Mutational analysis of a minibinder designed against TsaE

The target is the tRNA threonylcarbamoyladenosine biosynthesis protein TsaE from Pseudomonadota.

Target sequence: MAEPAGLILPDAAATERFGRQCAMALLATRPEGLIVYLEGELGAGKTTLVRGLLAGLGHTGRVPSPTYTLVEPYALADRVIQHVDLYRLRDPRELEEIGLVEALSGGVIGLIEWPGQGAGYLPEADLVLRLELAAQGPGRVVSWEARSAAGQALCRLFGPQAEGSQGGQPVTTGR

Starting binder sequence: MDDLDDADLSRAERGELFNMVDELMRIAERNEGEEAAREVRRKFSPRQMRRMARFIRHNPIFARQRRELLRLLREALREAR

Structure prediction before any mutation:
Amino acid sequence: MAEPAGLILPDAAATERFGRQCAMALLATRPEGLIVYLEGELGAGKTTLVRGLLAGLGHTGRVPSPTYTLVEPYALADRVIQHVDLYRLRDPRELEEIGLVEALSGGVIGLIEWPGQGAGYLPEADLVLRLELAAQGPGRVVSWEARSAAGQALCRLFGPQAEGSQGGQPVTTGR
Amino acid sequence: MDDLDDADLSRAERGELFNMVDELMRIAERNEGEEAAREVRRKFSPRQMRRMARFIRHNPIFARQRRELLRLLREALREAR
Repeated sequence: MAEPAGLILPDAAATERFGRQCAMALLATRPEGLIVYLEGELGAGKTTLVRGLLAGLGHTGRVPSPTYTLVEPYALADRVIQHVDLYRLRDPRELEEIGLVEALSGGVIGLIEWPGQGAGYLPEADLVLRLELAAQGPGRVVSWEARSAAGQALCRLFGPQAEGSQGGQPVTTGR
Repeated sequence: MDDLDDADLSRAERGELFNMVDELMRIAERNEGEEAAREVRRKFSPRQMRRMARFIRHNPIFARQRRELLRLLREALREAR
């Protein structure tokens, strides 16, 4: 019954470091393109994780959630990363109007917050990352589900196999 | 600009334009000033540059990069003739 499926992230710095671990995994595996769904409640640390990932690829500026524009592109490490936040999406046809599927193709890394809001208008995920508030204290638990060979290659580099203490400790998820 | 509004573009045309603007953004990330403009002229024809400019102007995805990308395209077009 116990399935180790995640890491404890004791604070926001740990969430940011997990994001940098994801960046290192992207640099090591170099997928042709990758779609990541980021799931979790408000305040669970989705944008903090993205900030760490973008920093790991060389970004030095602010990383605000793109709630107004829905999408914010970044050019980093000779890749384009599209940071998508669908929290305020009201009409999924907005995604067709801006060409989101097209923007997420062609070797692009897509990081999609609130993917449920765009159901039916998004590419399939290669990897799902779930952030949940810890039962006690300010921490989070991150868990993941690979949905493609590219996603599997990435997530093999997470958790106890990671170099040093960049990640959190393994947890047993109750699902 | 001679090209149609981006609202009239087919899916395939939008895909091409996103790919082209992705490359433009990578050029801007790797290069500065005149070097960036020179690399843009090497990679794109004047027609492609004008198509990208119209697309960037009208597509909200590029809202935060719009000013910088359009400036780069204007610089590249100015010397391409």

All structures and binding outcomes here are computed predictions, not measurements.

Asp22Ser changes a residue in binder helix 1 that rests against target Val80. Benchmarked against the starting design, the variant ranks far higher for predicted binding and becomes the reference, the design on which further mutations are made. Ser22 only grazes target Val80 and Val108, so the gain probably comes from removing a charge from a nonpolar surface.

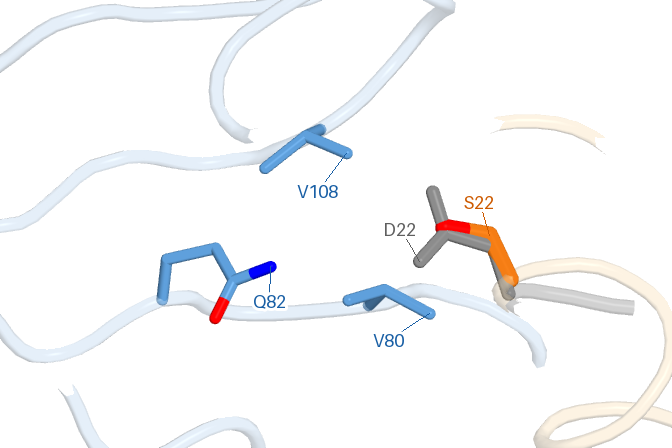
Asp22Ser, with the old side chain in gray, the new one in orange, and target Val80, Gln82 and Val108 in blue. Dashes in these pictures mark polar contacts in a single prediction; only those that persist from model to model count as bonds in the text.

Asp6Ile alters a binder loop residue with no stable target contact. If it is applied, binding is predicted to stay about flat, and the reference stands. Ile6 reaches target Glu97 and Ile98, but binder Arg14 loses its hydrogen bond to the target Glu96 backbone and its contact with Gly99, which may cancel the benefit.

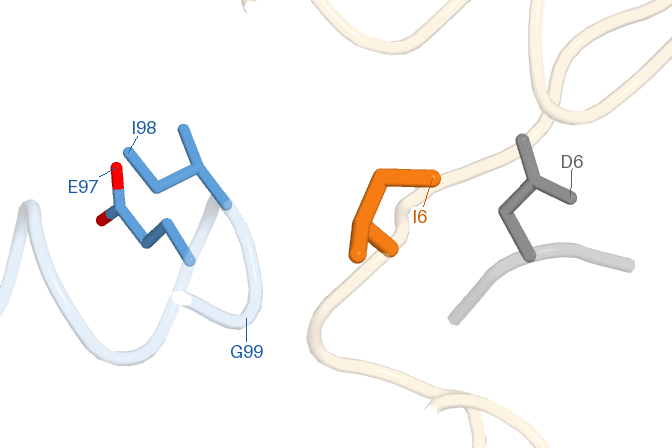
Asp6Ile near target Glu97, Ile98 and Gly99, with the old binder overlaid on the new pose.

Asp6Ile is next combined with Gly15Ala in helix 1, where glycine grazes target Glu102, and Arg64His in helix 4, where arginine forms a salt bridge with target Glu72. The modeled complex suggests tighter binding, and all three enter the reference. The earlier trade between binder Ile6 and Arg14 recurs, while Ala15 packs against target Glu102 and His64 hydrogen-bonds to target Glu72. Since Asp6Ile alone is neutral, the gain likely requires at least one of the other mutations.

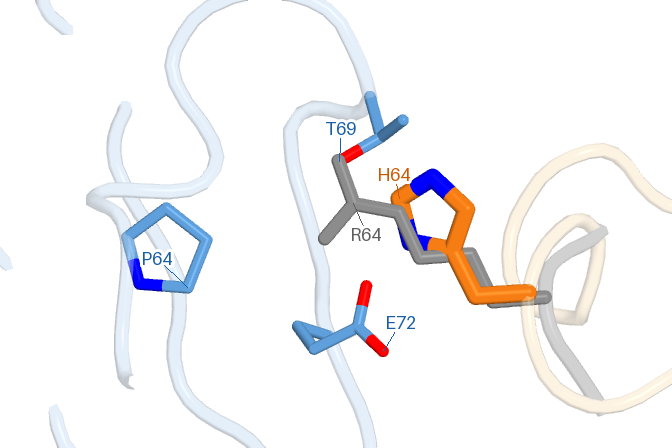
Arg64His with target Pro64, Thr69 and Glu72.

Glu29Ser shortens a helix 1 side chain that lies against target Ala75. Its predicted effect is to reduce binding sharply. The variant cannot be placed reliably on the target, perhaps because serine is too short to supply glutamate's packing.

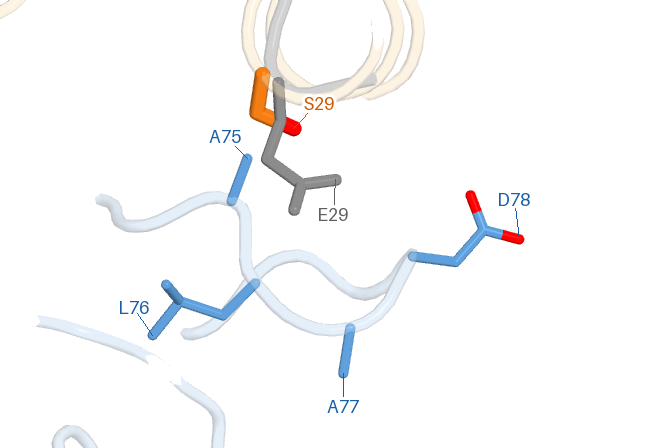
Glu29Ser overlaid on the earlier pose, near target Ala75 and Asp78.

Ile61Phe enlarges a binder loop residue seated on target Val71, Pro73 and Ile98. It is expected to weaken binding greatly. The ring gains target Leu100 and Ala103 but leaves Pro73, and binder Asn59 loses its hydrogen bond to the target Ile98 backbone. Binder Ile6 and Phe18 also lose contacts, suggesting that the extra bulk shifts the interface.

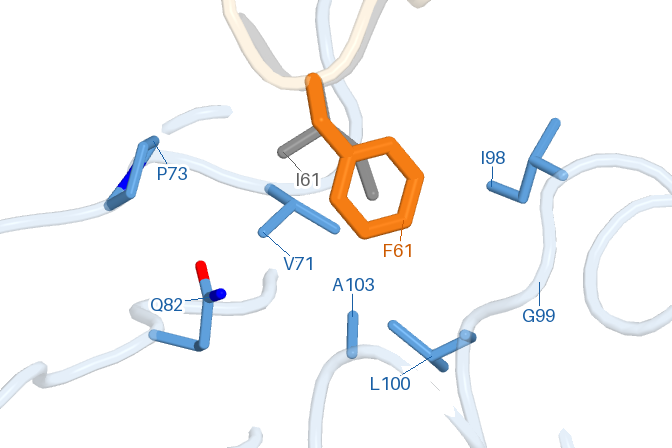
Ile61Phe among target Val71, Pro73, Ile98, Leu100 and Ala103.

Arg42Glu and Lys43Gln in helix 2 accompany Glu68Gly in helix 4, all at positions without stable target contacts. Against the reference, the variant ranks lower for predicted binding. The new residues also stay clear of the target, so contacts do not explain the loss. Glycine may destabilize its helix, or the more negative net charge may suit this acidic site poorly.

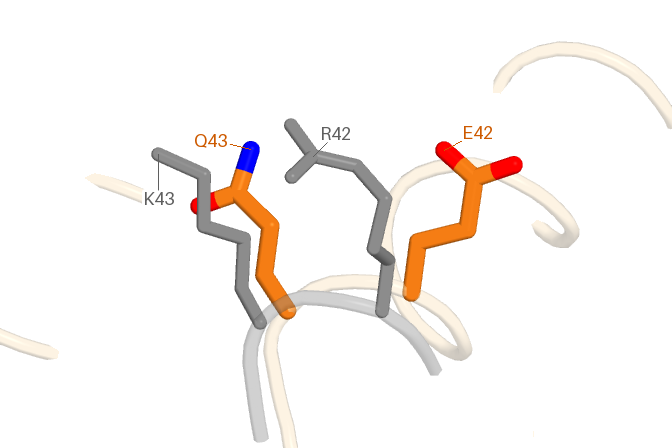
Arg42Glu and Lys43Gln, with no target residue close enough to draw.

Arg14Lys, Phe18Met and Arg26Lys all fall in helix 1. Binder Arg14 forms a salt bridge with target Glu102, Phe18 covers target Gly99, Glu102 and Ala103, and Arg26 touches target Asp78. With these mutations, predicted binding goes down. Met18 keeps the same partners, Lys26 adds target Arg79, and Lys14 trades the salt bridge for hydrogen bonds to the target backbone at Glu96 and Glu97. That trade may contribute, as may binder Ser22 losing its packing against target Val80.

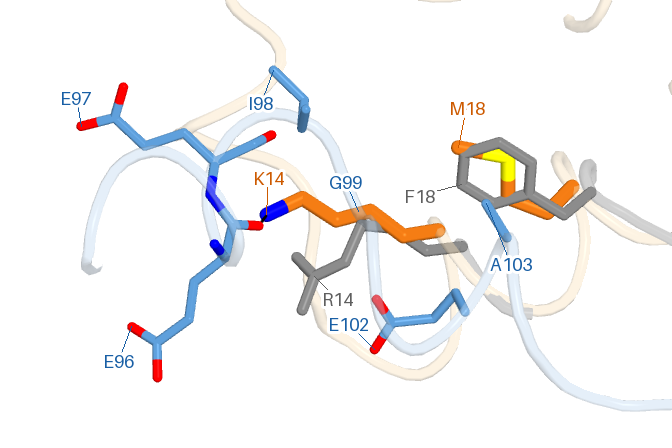
Phe18Met and Arg14Lys with target Glu96, Glu97, Gly99, Glu102 and Ala103.

Arg11Asp and Arg14Tyr replace both helix 1 arginines paired with target Glu102, while Ser22Leu enlarges the residue on target Val80. Modeling suggests much looser binding, with no dependable arrangement of the complex. Lost charge pairing and crowding by leucine are both plausible causes.

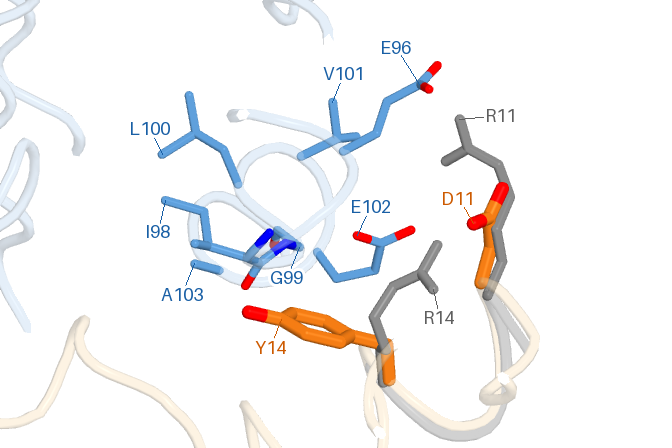
Arg14Tyr and Arg11Asp overlaid on the earlier pose, near target Glu96, Gly99 and Glu102.

Ile6Val, Phe18Ala and Ser22Phe alter the binder's contacts around target Ile98, Ala103 and Val80, respectively. Their computed effect is a large reduction in binding, and no reliable pose emerges. Bulk at position 22 is again a suspect, although the two shortened side chains may also give up useful packing.

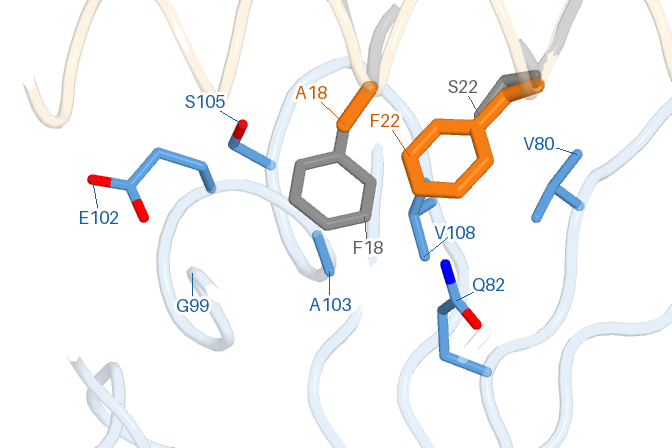
Ser22Phe and Phe18Ala overlaid on the earlier pose, near target Val80, Glu102 and Ala103.

Asn19His and Met25Ile in helix 1 are combined with the loop mutation Phe62Tyr. Asn19 skims target Ser105 and Gly106, Met25 spans target Pro73, Tyr74 and Ala75, and Phe62 touches target Pro73. The set is expected to weaken binding substantially. Positions 19 and 62 keep their partners and binder His64 gains target Thr69, but Ile25 loses target Tyr74, and binder Arg26 and Glu29 lose their packing. Branched isoleucine may seat helix 1 less well than flexible methionine.

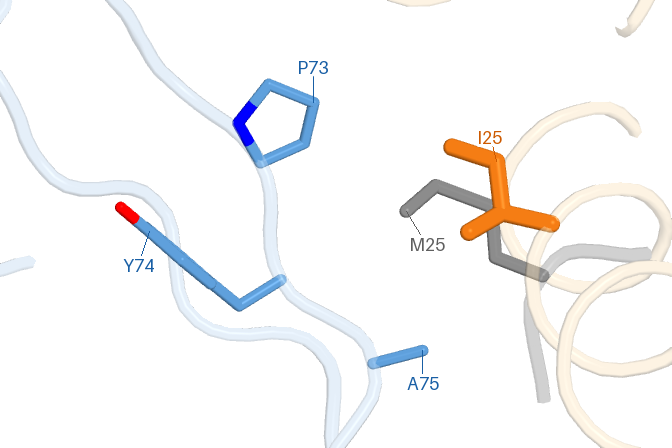
Met25Ile beside target Pro73, Tyr74 and Ala75.

Arg14Val, Met25Gly and Ile61Val shorten the binder's partner for target Glu102 and two side chains that meet target Pro73. Compared with the reference, the variant ranks far lower for predicted binding, and its placement is uncertain. Removing a salt bridge and nonpolar packing together probably leaves too little to anchor it.

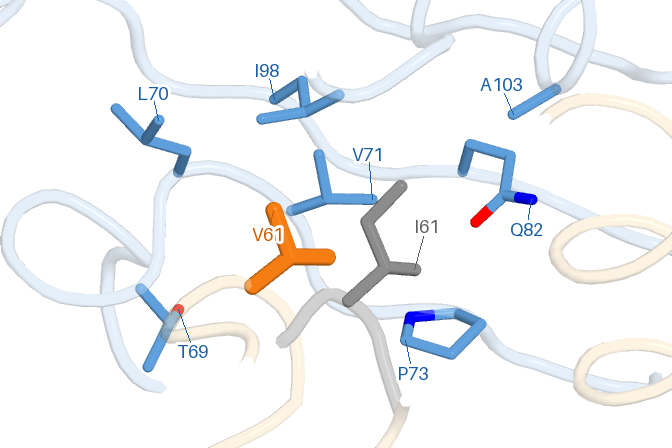
Ile61Val with target Val71, Pro73 and Ile98.

Phe18His, Glu29Thr and Lys43Gln change the ring over target Gly99, the residue on target Ala75 and a noncontacting position. If they are applied, binding is predicted to fall steeply. His18 loses target Gly99, Thr29 scarcely reaches target Ala75, and binder Ile6 leaves target Glu97 and Ile98. The result fits a need for length at position 29, though that mutation is not isolated.

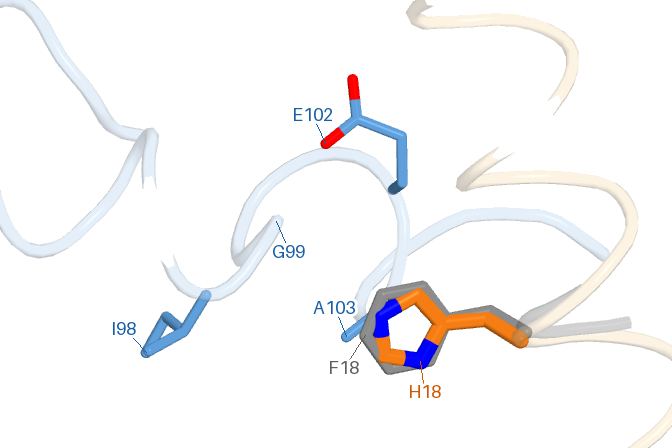
Phe18His with target Ile98, Gly99, Glu102 and Ala103.

Arg67Pro alters a helix 4 position with no stable target contact. The modeled complex suggests essentially unchanged binding, and the reference is retained. Proline makes no stable contact either, and any strain it puts on the helix appears to matter little to the interface.

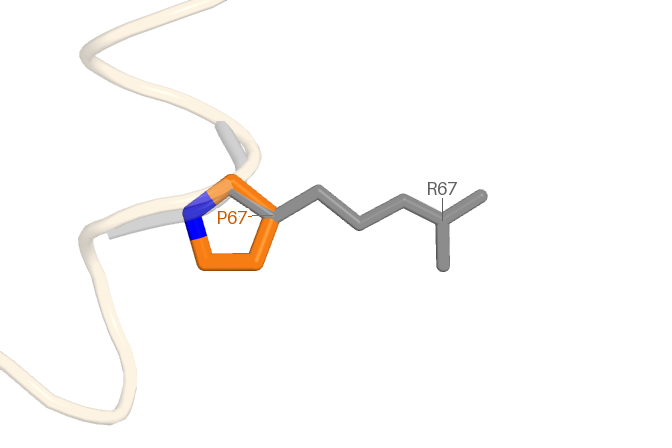
Arg67Pro, with no target residue near enough to show.

Arg30Lys, Ile61Arg and Gln65Ser affect a helix 1 salt bridge to target Asp78, the loop contact with target Val71, Pro73 and Ile98, and helix 4 hydrogen bonds to target Glu72 and the Pro73 backbone. Their predicted effect is to reduce binding severely, leaving no well-defined pose. A charge on the nonpolar patch is a likely cause, and serine may also fall short of glutamine's partners.

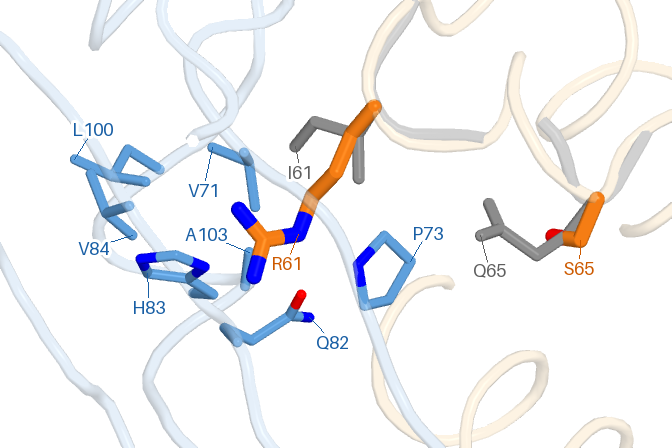
Ile61Arg and Gln65Ser overlaid on the earlier pose, near target Val71, Pro73 and Leu100.

Arg26Ile, Glu34Arg and Phe62Tyr change the residue on target Asp78, a noncontacting helix 2 position and the ring on target Pro73. The combination is expected to improve binding and becomes the reference. Ile26 lies against target Asp78 and Arg79, Tyr62 stays on target Pro73, and Arg34 makes no stable contact. Isoleucine may add packing without placing a positive charge beside target Arg79, but no single mutation can be credited.

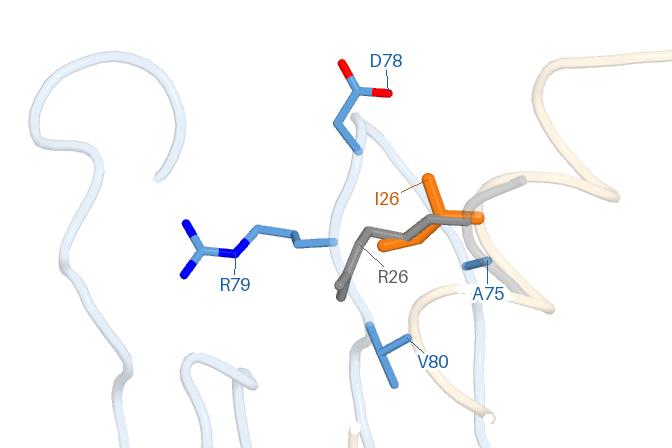
Arg26Ile with target Ala75, Asp78, Arg79 and Val80.

Arg14Thr, Ser22Val and Glu29Met replace the binder's partners for target Glu102, Val80 and Ala75. Benchmarked against the new reference, the variant ranks lower for predicted binding. All three still touch those partners and Met29 adds target Asp78, but the position 14 salt bridge disappears and binder Ile26 loses target Arg79. These losses may outweigh the added packing.

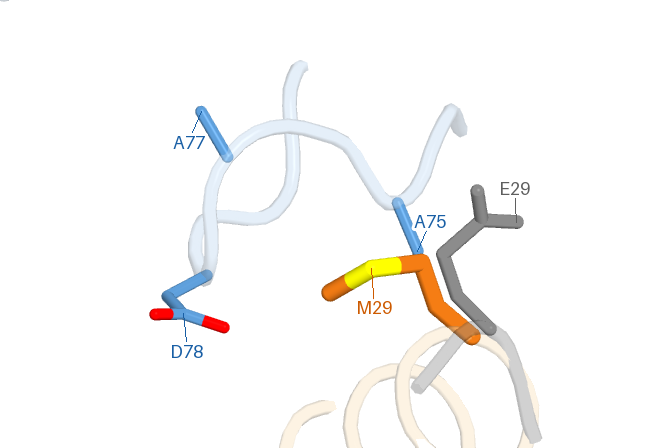
Glu29Met beside target Ala75, Ala77 and Asp78.

Phe18Asn, Asn19Arg and Glu23Gln, all in helix 1, change the ring over target Gly99, a residue brushing target Gly106 and a noncontacting position. With them applied, predicted binding stays about level, and they are not carried forward. Asn18 loses target Gly99 but keeps Glu102 and Ala103, while contacts at the other two positions are unchanged. An aromatic ring at position 18 therefore seems dispensable, at least in this combination.

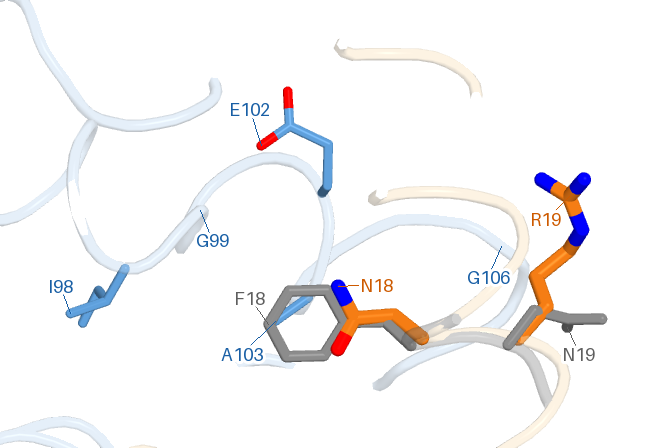
Phe18Asn and Asn19Arg with target Gly99, Glu102, Ala103 and Gly106.

Ile6His, Arg14Tyr and Arg30Asn replace the loop contact with target Ile98 and the arginines paired with target Glu102 and Asp78. Modeling suggests far looser binding than the reference, with no trustworthy pose. The loss of salt bridges near both ends of helix 1 is a plausible explanation.

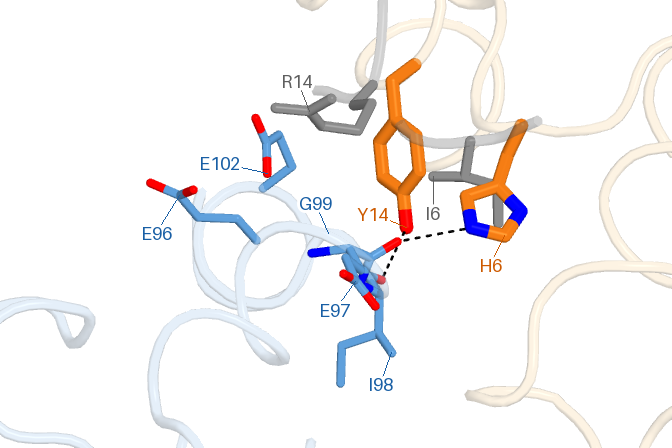
Arg14Tyr and Ile6His overlaid on the earlier pose, near target Glu97, Ile98 and Glu102.

The best design overall carries Asp6Ile, Gly15Ala, Asp22Ser, Arg26Ile, Glu34Arg, Phe62Tyr and Arg64His. Its interface is modeled with confidence, and its predicted binding is far better than that of the starting design.

Final binder sequence: MDDLDIADLSRAERAELFNMVSELMIIAERNEGREAAREVRRKFSPRQMRRMARFIRHNPIYAHQRRELLRLLREALREAR

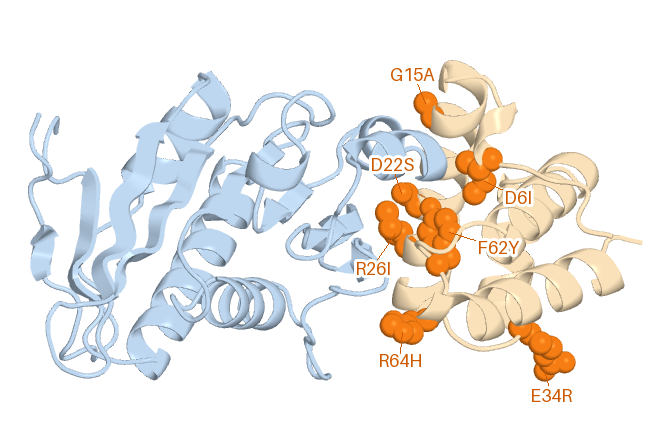
The final complex, with the target in pale blue, the binder in pale orange, and side chains that differ from the start as orange spheres.

The predictions favor a binder that combines closely fitted nonpolar contacts with polar partners for TsaE's acidic residues. Single mutations give the clearest preferences: small, uncharged serine at binder position 22 against target Val80, isoleucine over phenylalanine at 61 on target Val71, Pro73 and Ile98, and a long side chain such as glutamate at 29 to reach target Ala75.

Combined mutations suggest, less firmly, arginines at binder positions 14 and 30 for target Glu102 and Asp78, methionine at 25 along target Pro73 and Ala75, and hydrogen-bonding residues at 64 and 65 for target Glu72. Binder Ile6, Ala15, Ile26 and Tyr62 supply further packing, and position 18 can accept asparagine as well as phenylalanine. The predictions disfavor negative charge or bulk at 22, short side chains at 29, a larger or charged residue at 61, and loss of the helix 1 salt bridges.